The target is a DUF2384 domain-containing protein from a Myxococcales bacterium, possibly a single domain of it.

Target sequence: MATASAADLYHETYRLLGGVKTLKTRRRTPDAWVSLIRRGFRPSTLTAIADNTGVPVKSLLELISLPERTWARKSKKDEALSLPQSDRLYRIARAVARATEVFERRETAVDWLRTPNRALSGATPFAILDTEVGEEQVRTLLGRIEYGVYT

Starting minibinder: SEEEERERIYEEMLRLAREAQRLNQRLYAKIMGKLQGDFADLPLEEQREILEEIRREVEEERRRARRRR

Co-folded model of the target and the binder:
């Protein structure tokens, strides 16, 4: 059974990705996420997170390695994103949700995720979410900020 | 709209779970079990009924905690 904190994070991630309108399910449990990511998110999911976070569509495309021409075609045909692209988009949404918990303001959280960071050797937190190790680094840094290393 | 209400109910269930965690672990497990199961897929009227049941149970636990103090 997931903890209440984990369930809150799954729910906020679900909202950022557009909820039932884009994901076509009301379920946001771990098994539901595995299934959604494996099937591939619909193109509207990327538009939803852009709208909900203020991150430009072009920036999201770069972060998930989706060329603009491929995006245009997939959007026109409502063709699913690949599994790796869907997984990266999920990680981006989850990072925004978690950072918003820490900073208590979505705009501040997104700005932090978009800003080069010395603790990440000059990479932005968003840029290193393409690997599990990078995501772990972001998670650790947010934990340190939350528990008082920021003063 | 119905979907907006469903989302508000889900959020309230999460809030009640966090409160129950501080009050009564059996109640906490009950709420989390529903969220992990089929709650989100239930008809809206059933979601409303379950929410009201949980609200009453959490309130009773609040009252018990106040009486013990």
């Amino acid at each position: 059974m997931a903890t209440a904190s984990a369930a809150d994070l799954y729910h906020e991630t679900y909202r950022l990705l557009g909820g039932v309108k884009t994901l076509k399910t009301r379920r946001r449990t771990p098994d539901a996420w595995v299934s959604l990511i494996r099937r591939g998110f619909r193109p509207s999911t990327l538009t939803a997170i852009a709208d909900n976070t203020g991150v430009p569509v072009k920036s999201l495309l770069e972060l998930i390695s989706l060329p603009e021409r491929t995006w245009a075609r997939k959007s026109k045909k409502d063709e699913a994103l690949s599994l790796p692209q869907s997984d990266r988009l999920y990680r981006i949404a989850r990072a925004v949700a978690r950072a918003t918990e820490v900073f208590e303001r979505r705009e501040t959280a997104v700005d932090w995720l978009r800003t080069p960071n010395r603790a990440l050797s000059g990479a932005t937190p968003f840029a290193i979410l393409d690997t599990e190790v990078g995501e772990e680094q972001v998670r650790t840094l947010l934990g340190r900020i939350e528990y008082g290393v920021y003063t | 709209s119905e979907e907006e209400e469903r989302e508000r109910i889900y959020e309230e269930m999460l809030r009640l779970a966090r409160e129950a965690q501080r009050l009564n672990q059996r109640l906490y497990a009950k709420i989390m079990g529903k969220l992990q199961g089929d709650f989100a897929d239930l008809p809206l009227e059933e979601q409303r009924e379950i929410l009201e049941e949980i609200r009453r149970e959490v309130e009773e636990e609040r009252r018990r905690a106040r009486r013990r103090r």

All structures and binding changes here are computed predictions, not measurements.

## Variant 1: positions 21 and 28

If we change the binder's glutamine 21 to glutamate and tyrosine 28 to phenylalanine, do we lose affinity?

Result: No, predicted affinity rises sharply, and this variant becomes the incumbent, the design to beat. Originally, Tyr28 on helix 2 hydrogen-bonds to the backbone of target Ala4, which Gln21 on helix 1 only grazes. Now Glu21 makes that bond, while Phe28 rests against target Thr3 and Ala4, and binder Met32 leaves Ala4. Dividing the polar and nonpolar jobs may suit this patch, though neither edit can take sole credit.

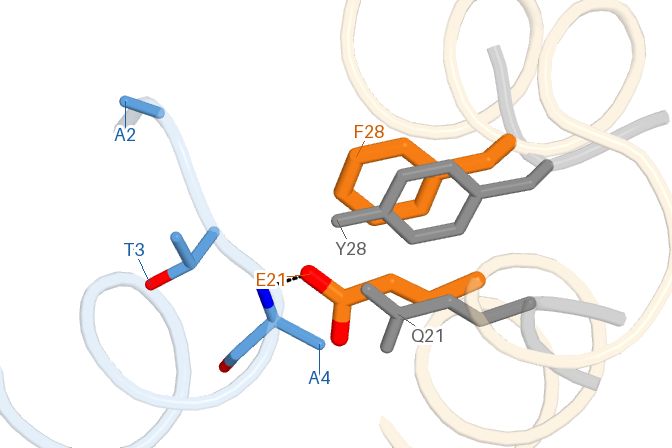
Tyrosine 28 to phenylalanine and glutamine 21 to glutamate near target Ala2, Thr3 and Ala4, with old side chains gray, new ones orange and target residues blue. The close-ups each come from a single predicted structure, whose polar contacts are dashed; the text goes by what most predictions agree on, which may be fewer bonds.

## Variant 2: positions 3 and 36

Is binding preserved when glutamate 3 goes to glutamine and glutamine 36 to asparagine?

Result: No, predicted binding is reduced. On helix 1, Gln3 still touches target Val20, but the salt bridge to target Arg26 becomes a hydrogen bond. On helix 2, the shorter Asn36 loses a faint contact with target Met1. The missing charge is a plausible cause, but the edits are not separated.

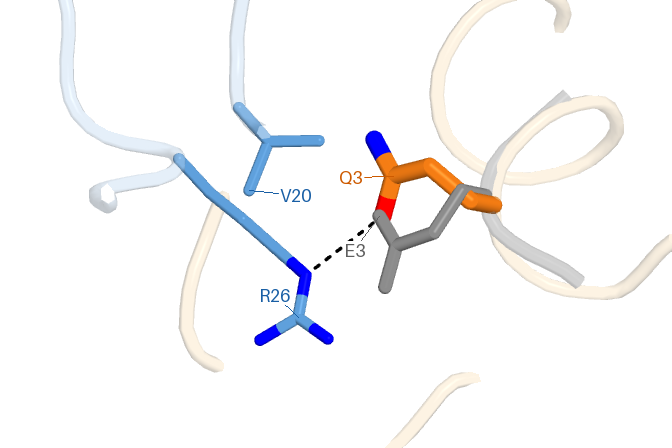
Glutamate 3 to glutamine, with target Val20 and Arg26.

## Variant 3: positions 3 and 41

Is changing glutamate 3 to aspartate and aspartate 41 to glutamate harmful or helpful to the complex?

Result: Neither; the prediction is roughly neutral, so the incumbent stays. Asp3 keeps both the contact with target Val20 and the salt bridge to target Arg26, suggesting that charge matters more than length here. On helix 2, Glu41 adds a salt bridge to its contact with target Arg27, with no net gain.

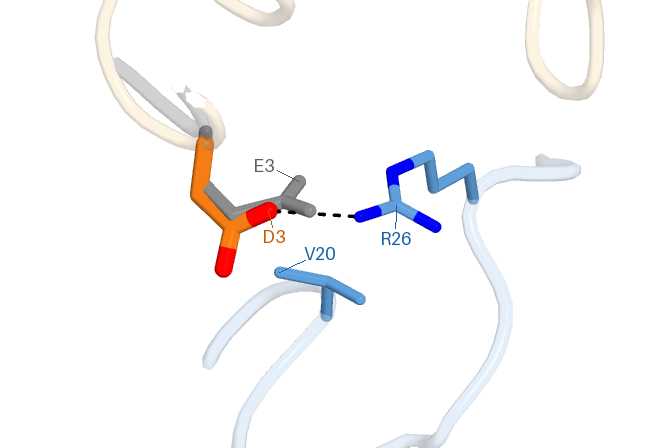
Glutamate 3 to aspartate, with target Val20 and Arg26.

## Variant 4: positions 14 and 35

Does changing leucine 14 to lysine and leucine 35 to valine cost affinity?

Result: Yes, predicted affinity falls steeply, and the binder cannot be placed reliably. In the incumbent, Leu14 on helix 1 lies against target Ala7 and His11, while Leu35 on helix 2 only brushes target Thr29. Lysine may bring a charge into a spot that favors hydrocarbon, and valine, a poorer helix former, could add to the damage.

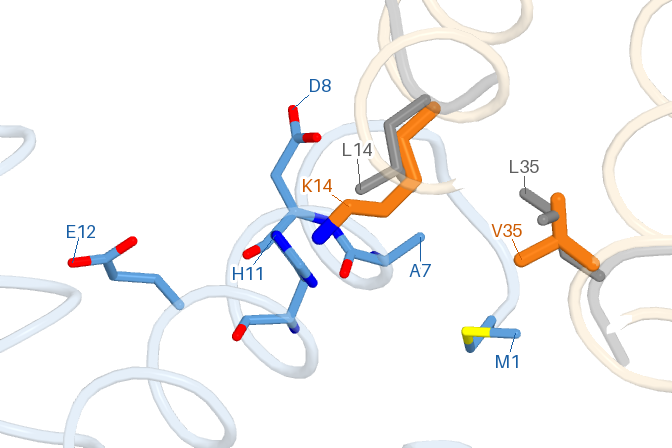
Leucine 14 to lysine and leucine 35 to valine, overlaid on the incumbent's pose, with target Met1, Ala7, Asp8, His11 and Glu12.

## Variant 5: position 14

Does binding survive changing leucine 14 to glycine?

Result: No, predicted binding is greatly reduced, with no dependable docking arrangement. This time the loss belongs to one edit. Glycine has no side chain to cover target Ala7 and His11, and it tends to loosen helices, so both the contact and its support probably suffer.

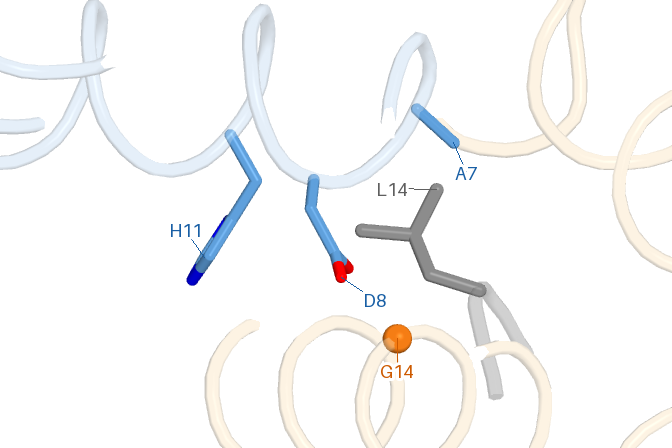
Leucine 14 to glycine, with target Ala7, Asp8 and His11.

## Variant 6: positions 21 and 32

Do glutamate 21 to tyrosine and methionine 32 to leucine help or harm the complex?

Result: They are predicted to harm it. Tyr21 gives up the hydrogen bond to the backbone of target Ala4 and finds no lasting partner. On helix 2, Met32 had reached target Met1 and Ala7, whereas the shorter, branched leucine only skims Ala7. Binder Arg18 also leaves target Ala4, and a new contact between binder Leu14 and target Asp8 does not appear to compensate.

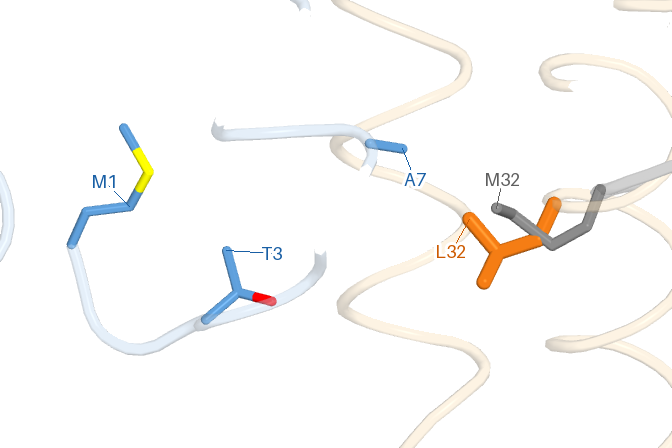
Methionine 32 to leucine, with target Met1, Thr3 and Ala7.

## Variant 7: positions 10 and 18

If we change tyrosine 10 to glutamine and arginine 18 to tryptophan, do we lose affinity?

Result: Yes, the predicted loss is large, and the binding position becomes uncertain. Both residues sit on helix 1. Tyr10 had lain against target His11 and Arg28, while Arg18 touched target Ala4 and formed a salt bridge with target Asp8. Glutamine lacks the broad ring and tryptophan lacks the charge, so either could be responsible.

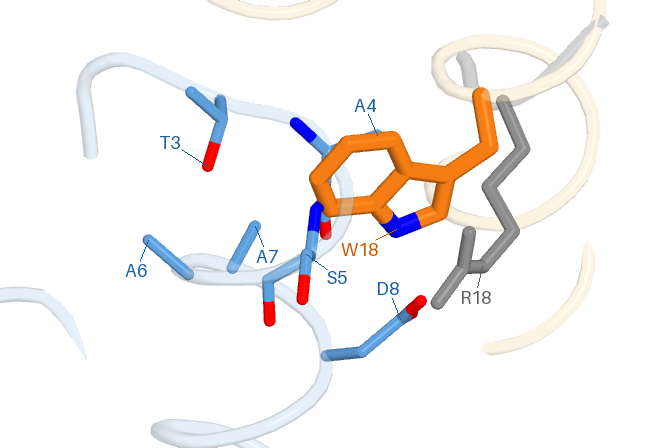
Arginine 18 to tryptophan, overlaid on the incumbent's pose, with target residues Thr3 through Asp8.

## Variant 8: positions 35 and 40

Is binding preserved with leucine 35 to histidine and alanine 40 to tryptophan?

Result: No, modelled binding drops sharply, and no trustworthy complex emerges. The incumbent's Ala40, on helix 2, sits against target Arg26, where tryptophan may be too bulky. Leu35 hardly meets the target, but a polar histidine there could disturb the binder's own packing.

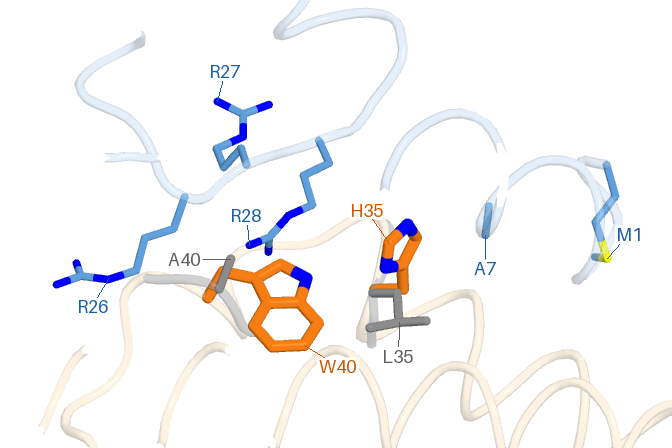
Alanine 40 to tryptophan and leucine 35 to histidine, with target Met1, Ala7, Arg26, Arg27 and Arg28.

## Variant 9: positions 6 and 7

Is changing arginine 6 to glutamine and glutamate 7 to aspartate harmful or helpful?

Result: Very harmful in the prediction, which offers no reliable placement. On helix 1, Arg6 had leaned against target Arg26 despite their shared charge, and Glu7 had formed a salt bridge with target Arg28. Aspartate keeps the charge but may fall short of its partner, while glutamine may supply less contact surface than arginine.

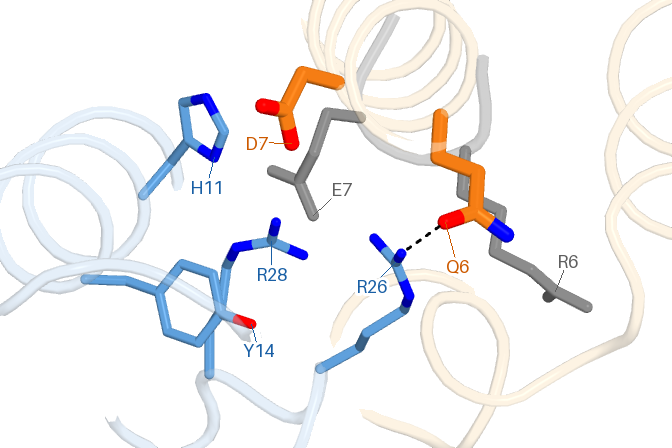
Glutamate 7 to aspartate and arginine 6 to glutamine, with target His11, Tyr14, Arg26 and Arg28.

## Variant 10: positions 28 and 41

Do we give up affinity by changing phenylalanine 28 to tyrosine and aspartate 41 to methionine?

Result: Yes, predicted affinity falls a long way. Tyr28 reclaims the hydrogen bond to the backbone of target Ala4, and binder Glu21 loses it. Binder Met32 returns to Ala4 as Arg18 moves off it. The hydroxyl seems to compete with Glu21, consistent with variant 1. However, Met41, though still touching target Arg27, removes a complementary charge and may share the blame.

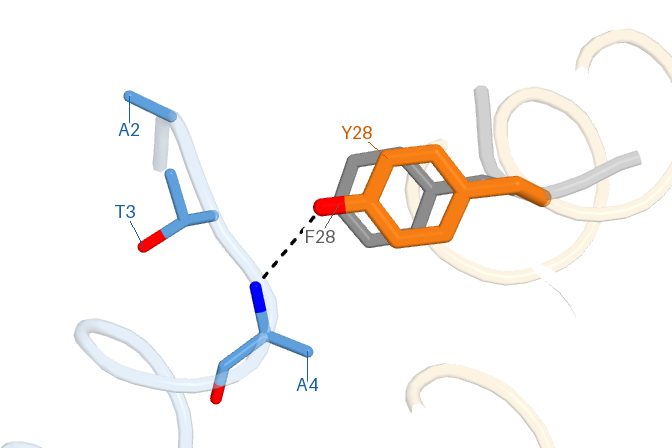
Phenylalanine 28 to tyrosine, with target Ala2, Thr3 and Ala4.

## Variant 11: positions 36 and 40

Does binding hold up with glutamine 36 to alanine and alanine 40 to aspartate?

Result: No, it is predicted to be much weaker. Asp40 keeps the contact with target Arg26, adds one with target Arg27 and forms a salt bridge with target Arg28. Meanwhile binder Asp41 loses its contact with that Arg27, as does the shortened residue 36, which had only brushed it. These contacts do not readily explain so large a drop.

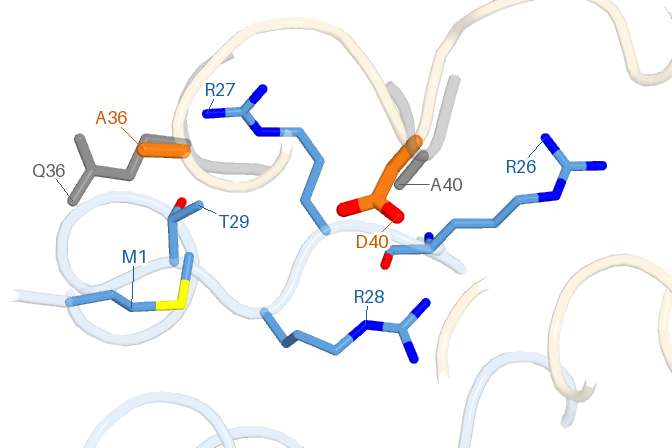
Alanine 40 to aspartate and glutamine 36 to alanine, with target Met1 and Arg26 through Thr29.

## Variant 12: positions 14 and 32

Do leucine 14 to phenylalanine and methionine 32 to leucine harm or help the complex?

Result: The computed harm is severe, leaving the binder without a well-defined position. Leu14 and Met32 both meet target Ala7 in the incumbent, so the edits reshape the same patch from different helices. Given the lysine and glycine variants, position 14 may need leucine's shape as well as its nonpolar character, although Leu32 also featured in an earlier loss.

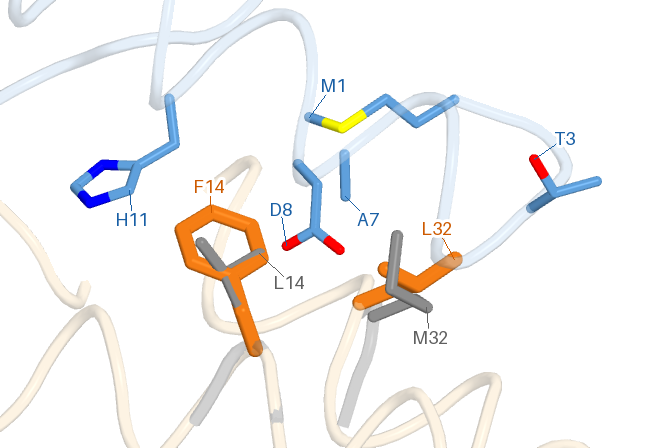
Leucine 14 to phenylalanine and methionine 32 to leucine, with target Met1, Thr3, Ala7, Asp8 and His11.

## Variant 13: positions 11 and 40

If we change glutamate 11 to leucine and alanine 40 to aspartate, do we lose affinity?

Result: Yes, predicted affinity plunges, and the docking is unreliable. Glu11 on helix 1 had a hydrogen bond to target His11 and a salt bridge to target Arg15, neither of which leucine's side chain can make. Asp40, replacing the alanine beside target Arg26, also appeared in variant 11, so it remains a suspect too.

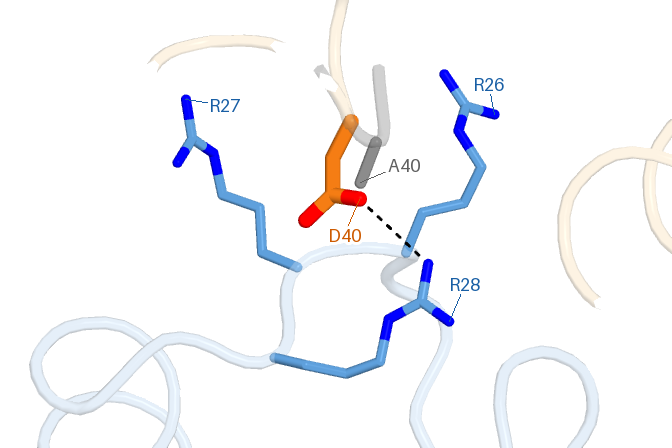
Alanine 40 to aspartate, with target Arg26, Arg27 and Arg28.

## Variant 14: position 36

Is binding preserved when glutamine 36 goes to methionine?

Result: Preserved and improved, according to the prediction, making this the new incumbent. Gln36 only grazed target Met1, Arg27 and Thr29, whereas Met36 settles against target Ala7. A long, flexible, nonpolar side chain seems to extend the hydrophobic patch there. The shorter asparagine and alanine, each tried alongside another edit, did not make this contact.

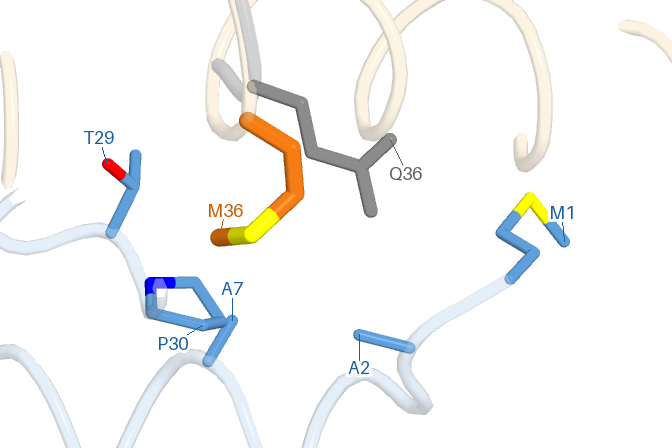
Glutamine 36 to methionine, with target Met1, Ala2, Ala7, Thr29 and Pro30.

## Variant 15: positions 26 and 59

Is changing the binder's arginine 26 to proline and glutamate 59 to alanine harmful or helpful?

Result: Helpful in the prediction, and both edits carry forward into the incumbent. Neither position 26 on helix 2 nor position 59 on helix 3 holds a consistent contact with the target, before or after, so contacts do not explain the gain. An indirect effect on the binder's shape is possible.

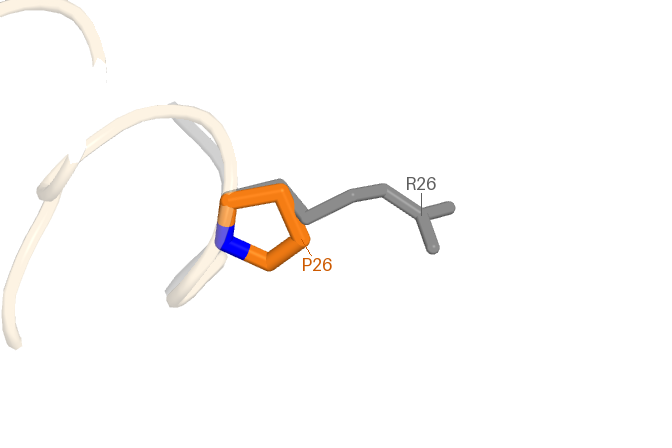
Binder arginine 26 to proline, with no target residue near enough to draw.

## Variant 16: positions 11 and 18

Does changing glutamate 11 to tyrosine and arginine 18 to glutamine cost affinity?

Result: Yes, the predicted cost is heavy, and no convincing arrangement is found. In the incumbent, Glu11 hydrogen-bonds to target His11, while Arg18 lies along target Ala4 and Asp8 and pairs with the aspartate's charge. Tyrosine may fit poorly beside the histidine, and neutral glutamine cannot keep the salt bridge.

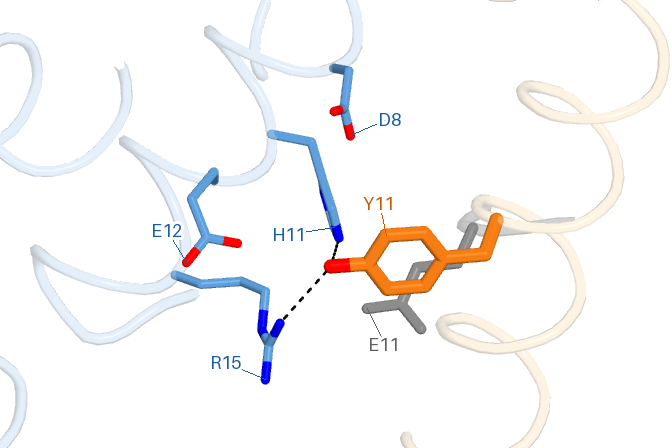
Glutamate 11 to tyrosine, with target Asp8, His11, Glu12 and Arg15.

## Variant 17: positions 11 and 18

Is binding retained with glutamate 11 to lysine and arginine 18 to methionine?

Result: No, predicted binding is far weaker. Lys11 forms salt bridges with target Asp8 and Glu12 but abandons target His11. Met18 still touches target Ala4 and Asp8, without the charge pairing. Elsewhere, binder Leu14 gains contact with target Asp8, and Met36 slips off target Ala7. The new salt bridges apparently cannot replace the original arrangement.

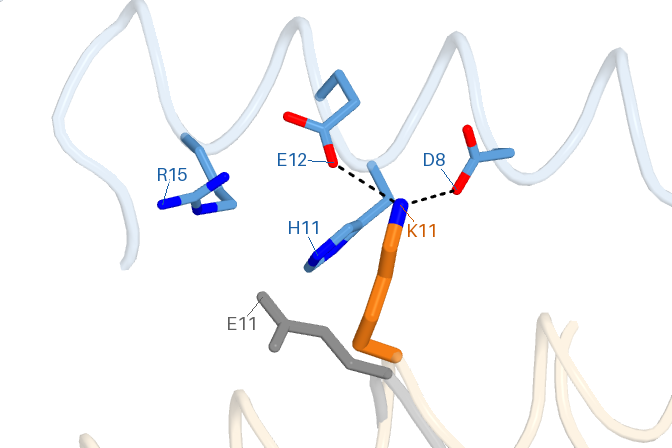
Glutamate 11 to lysine, with target Asp8, His11, Glu12 and Arg15.

## Variant 18: positions 10 and 28

Do tyrosine 10 to glutamate and phenylalanine 28 to glycine help or harm the complex?

Result: They do major predicted harm, and the binder's placement is left in doubt. Tyr10 had covered target His11 and Arg28, and Phe28 had covered target Thr3 and Ala4. Removing both rings probably strips away too much contact surface, and glycine may also weaken helix 2.

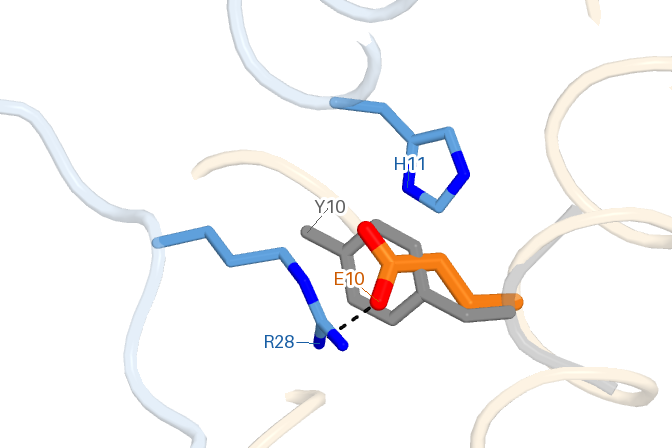
Tyrosine 10 to glutamate, with target His11 and Arg28.

## Variant 19: position 6

If we change arginine 6 to alanine, do we lose affinity?

Result: Yes, predicted affinity falls, and the incumbent stays. Alanine removes the positive charge next to target Arg26, but it scarcely reaches that residue. Arginines can lie against each other despite their charges, and here the contact seems to outweigh the repulsion.

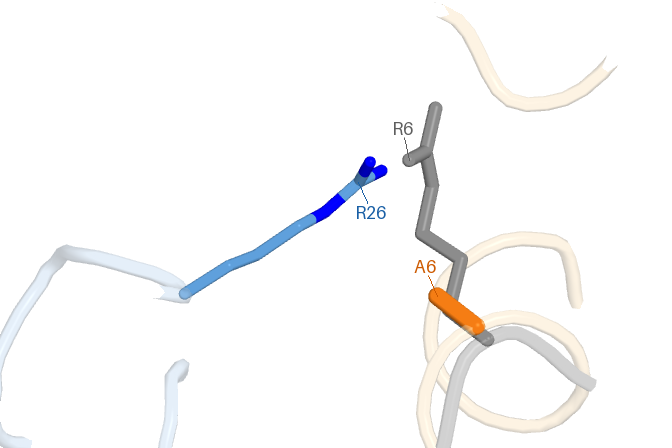
Arginine 6 to alanine, with target Arg26.

## The overall best design

Variant 15 is the best overall, with a confidently modelled interface and predicted binding far better than the start. It carries glutamine 21 to glutamate, arginine 26 to proline, tyrosine 28 to phenylalanine, glutamine 36 to methionine and glutamate 59 to alanine.

Final sequence: SEEEERERIYEEMLRLAREAERLNQPLFAKIMGKLMGDFADLPLEEQREILEEIRREVAEERRRARRRR

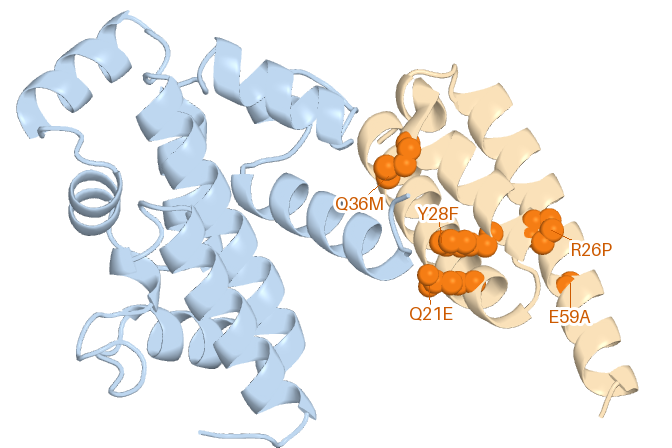
The final complex, with the target pale blue, the binder pale orange and side chains that differ from the start as orange spheres.

## What this target wants

Near the start of the target's chain, the predictions favor well-fitted nonpolar side chains. In the final model, binder Leu14 meets target Ala7 and His11, Phe28 meets Thr3 and Ala4, Met32 meets Ala2 and Ala7, and Met36 meets Ala7 and Pro30. Single edits support Leu14 and Met36 directly, while the evidence for the others comes from pairs.

Around that patch, they favor binder Glu21 bonding to the backbone of target Ala4, Glu11 bonding to target His11, Arg18 pairing with target Asp8, and Tyr10's ring against target His11 and Arg28.

At the target's arginine-rich loop, they favor acids at binder positions 3, 7 and 41, facing target Arg26, Arg28 and Arg27 respectively. Either acid seems acceptable at 3 and 41, while 7 may need glutamate's reach. Binder Arg6 and the small Ala40 both rest against target Arg26, and the backbone of binder Gly37 hydrogen-bonds to target Arg27.

The predictions argue against replacing Leu14, trimming Arg6, removing the aromatic rings, restoring the hydroxyl at 28, or adding bulk or charge at 40. They also discourage chasing salt bridges at the expense of existing contacts, since no variant whose edits introduced one came out ahead.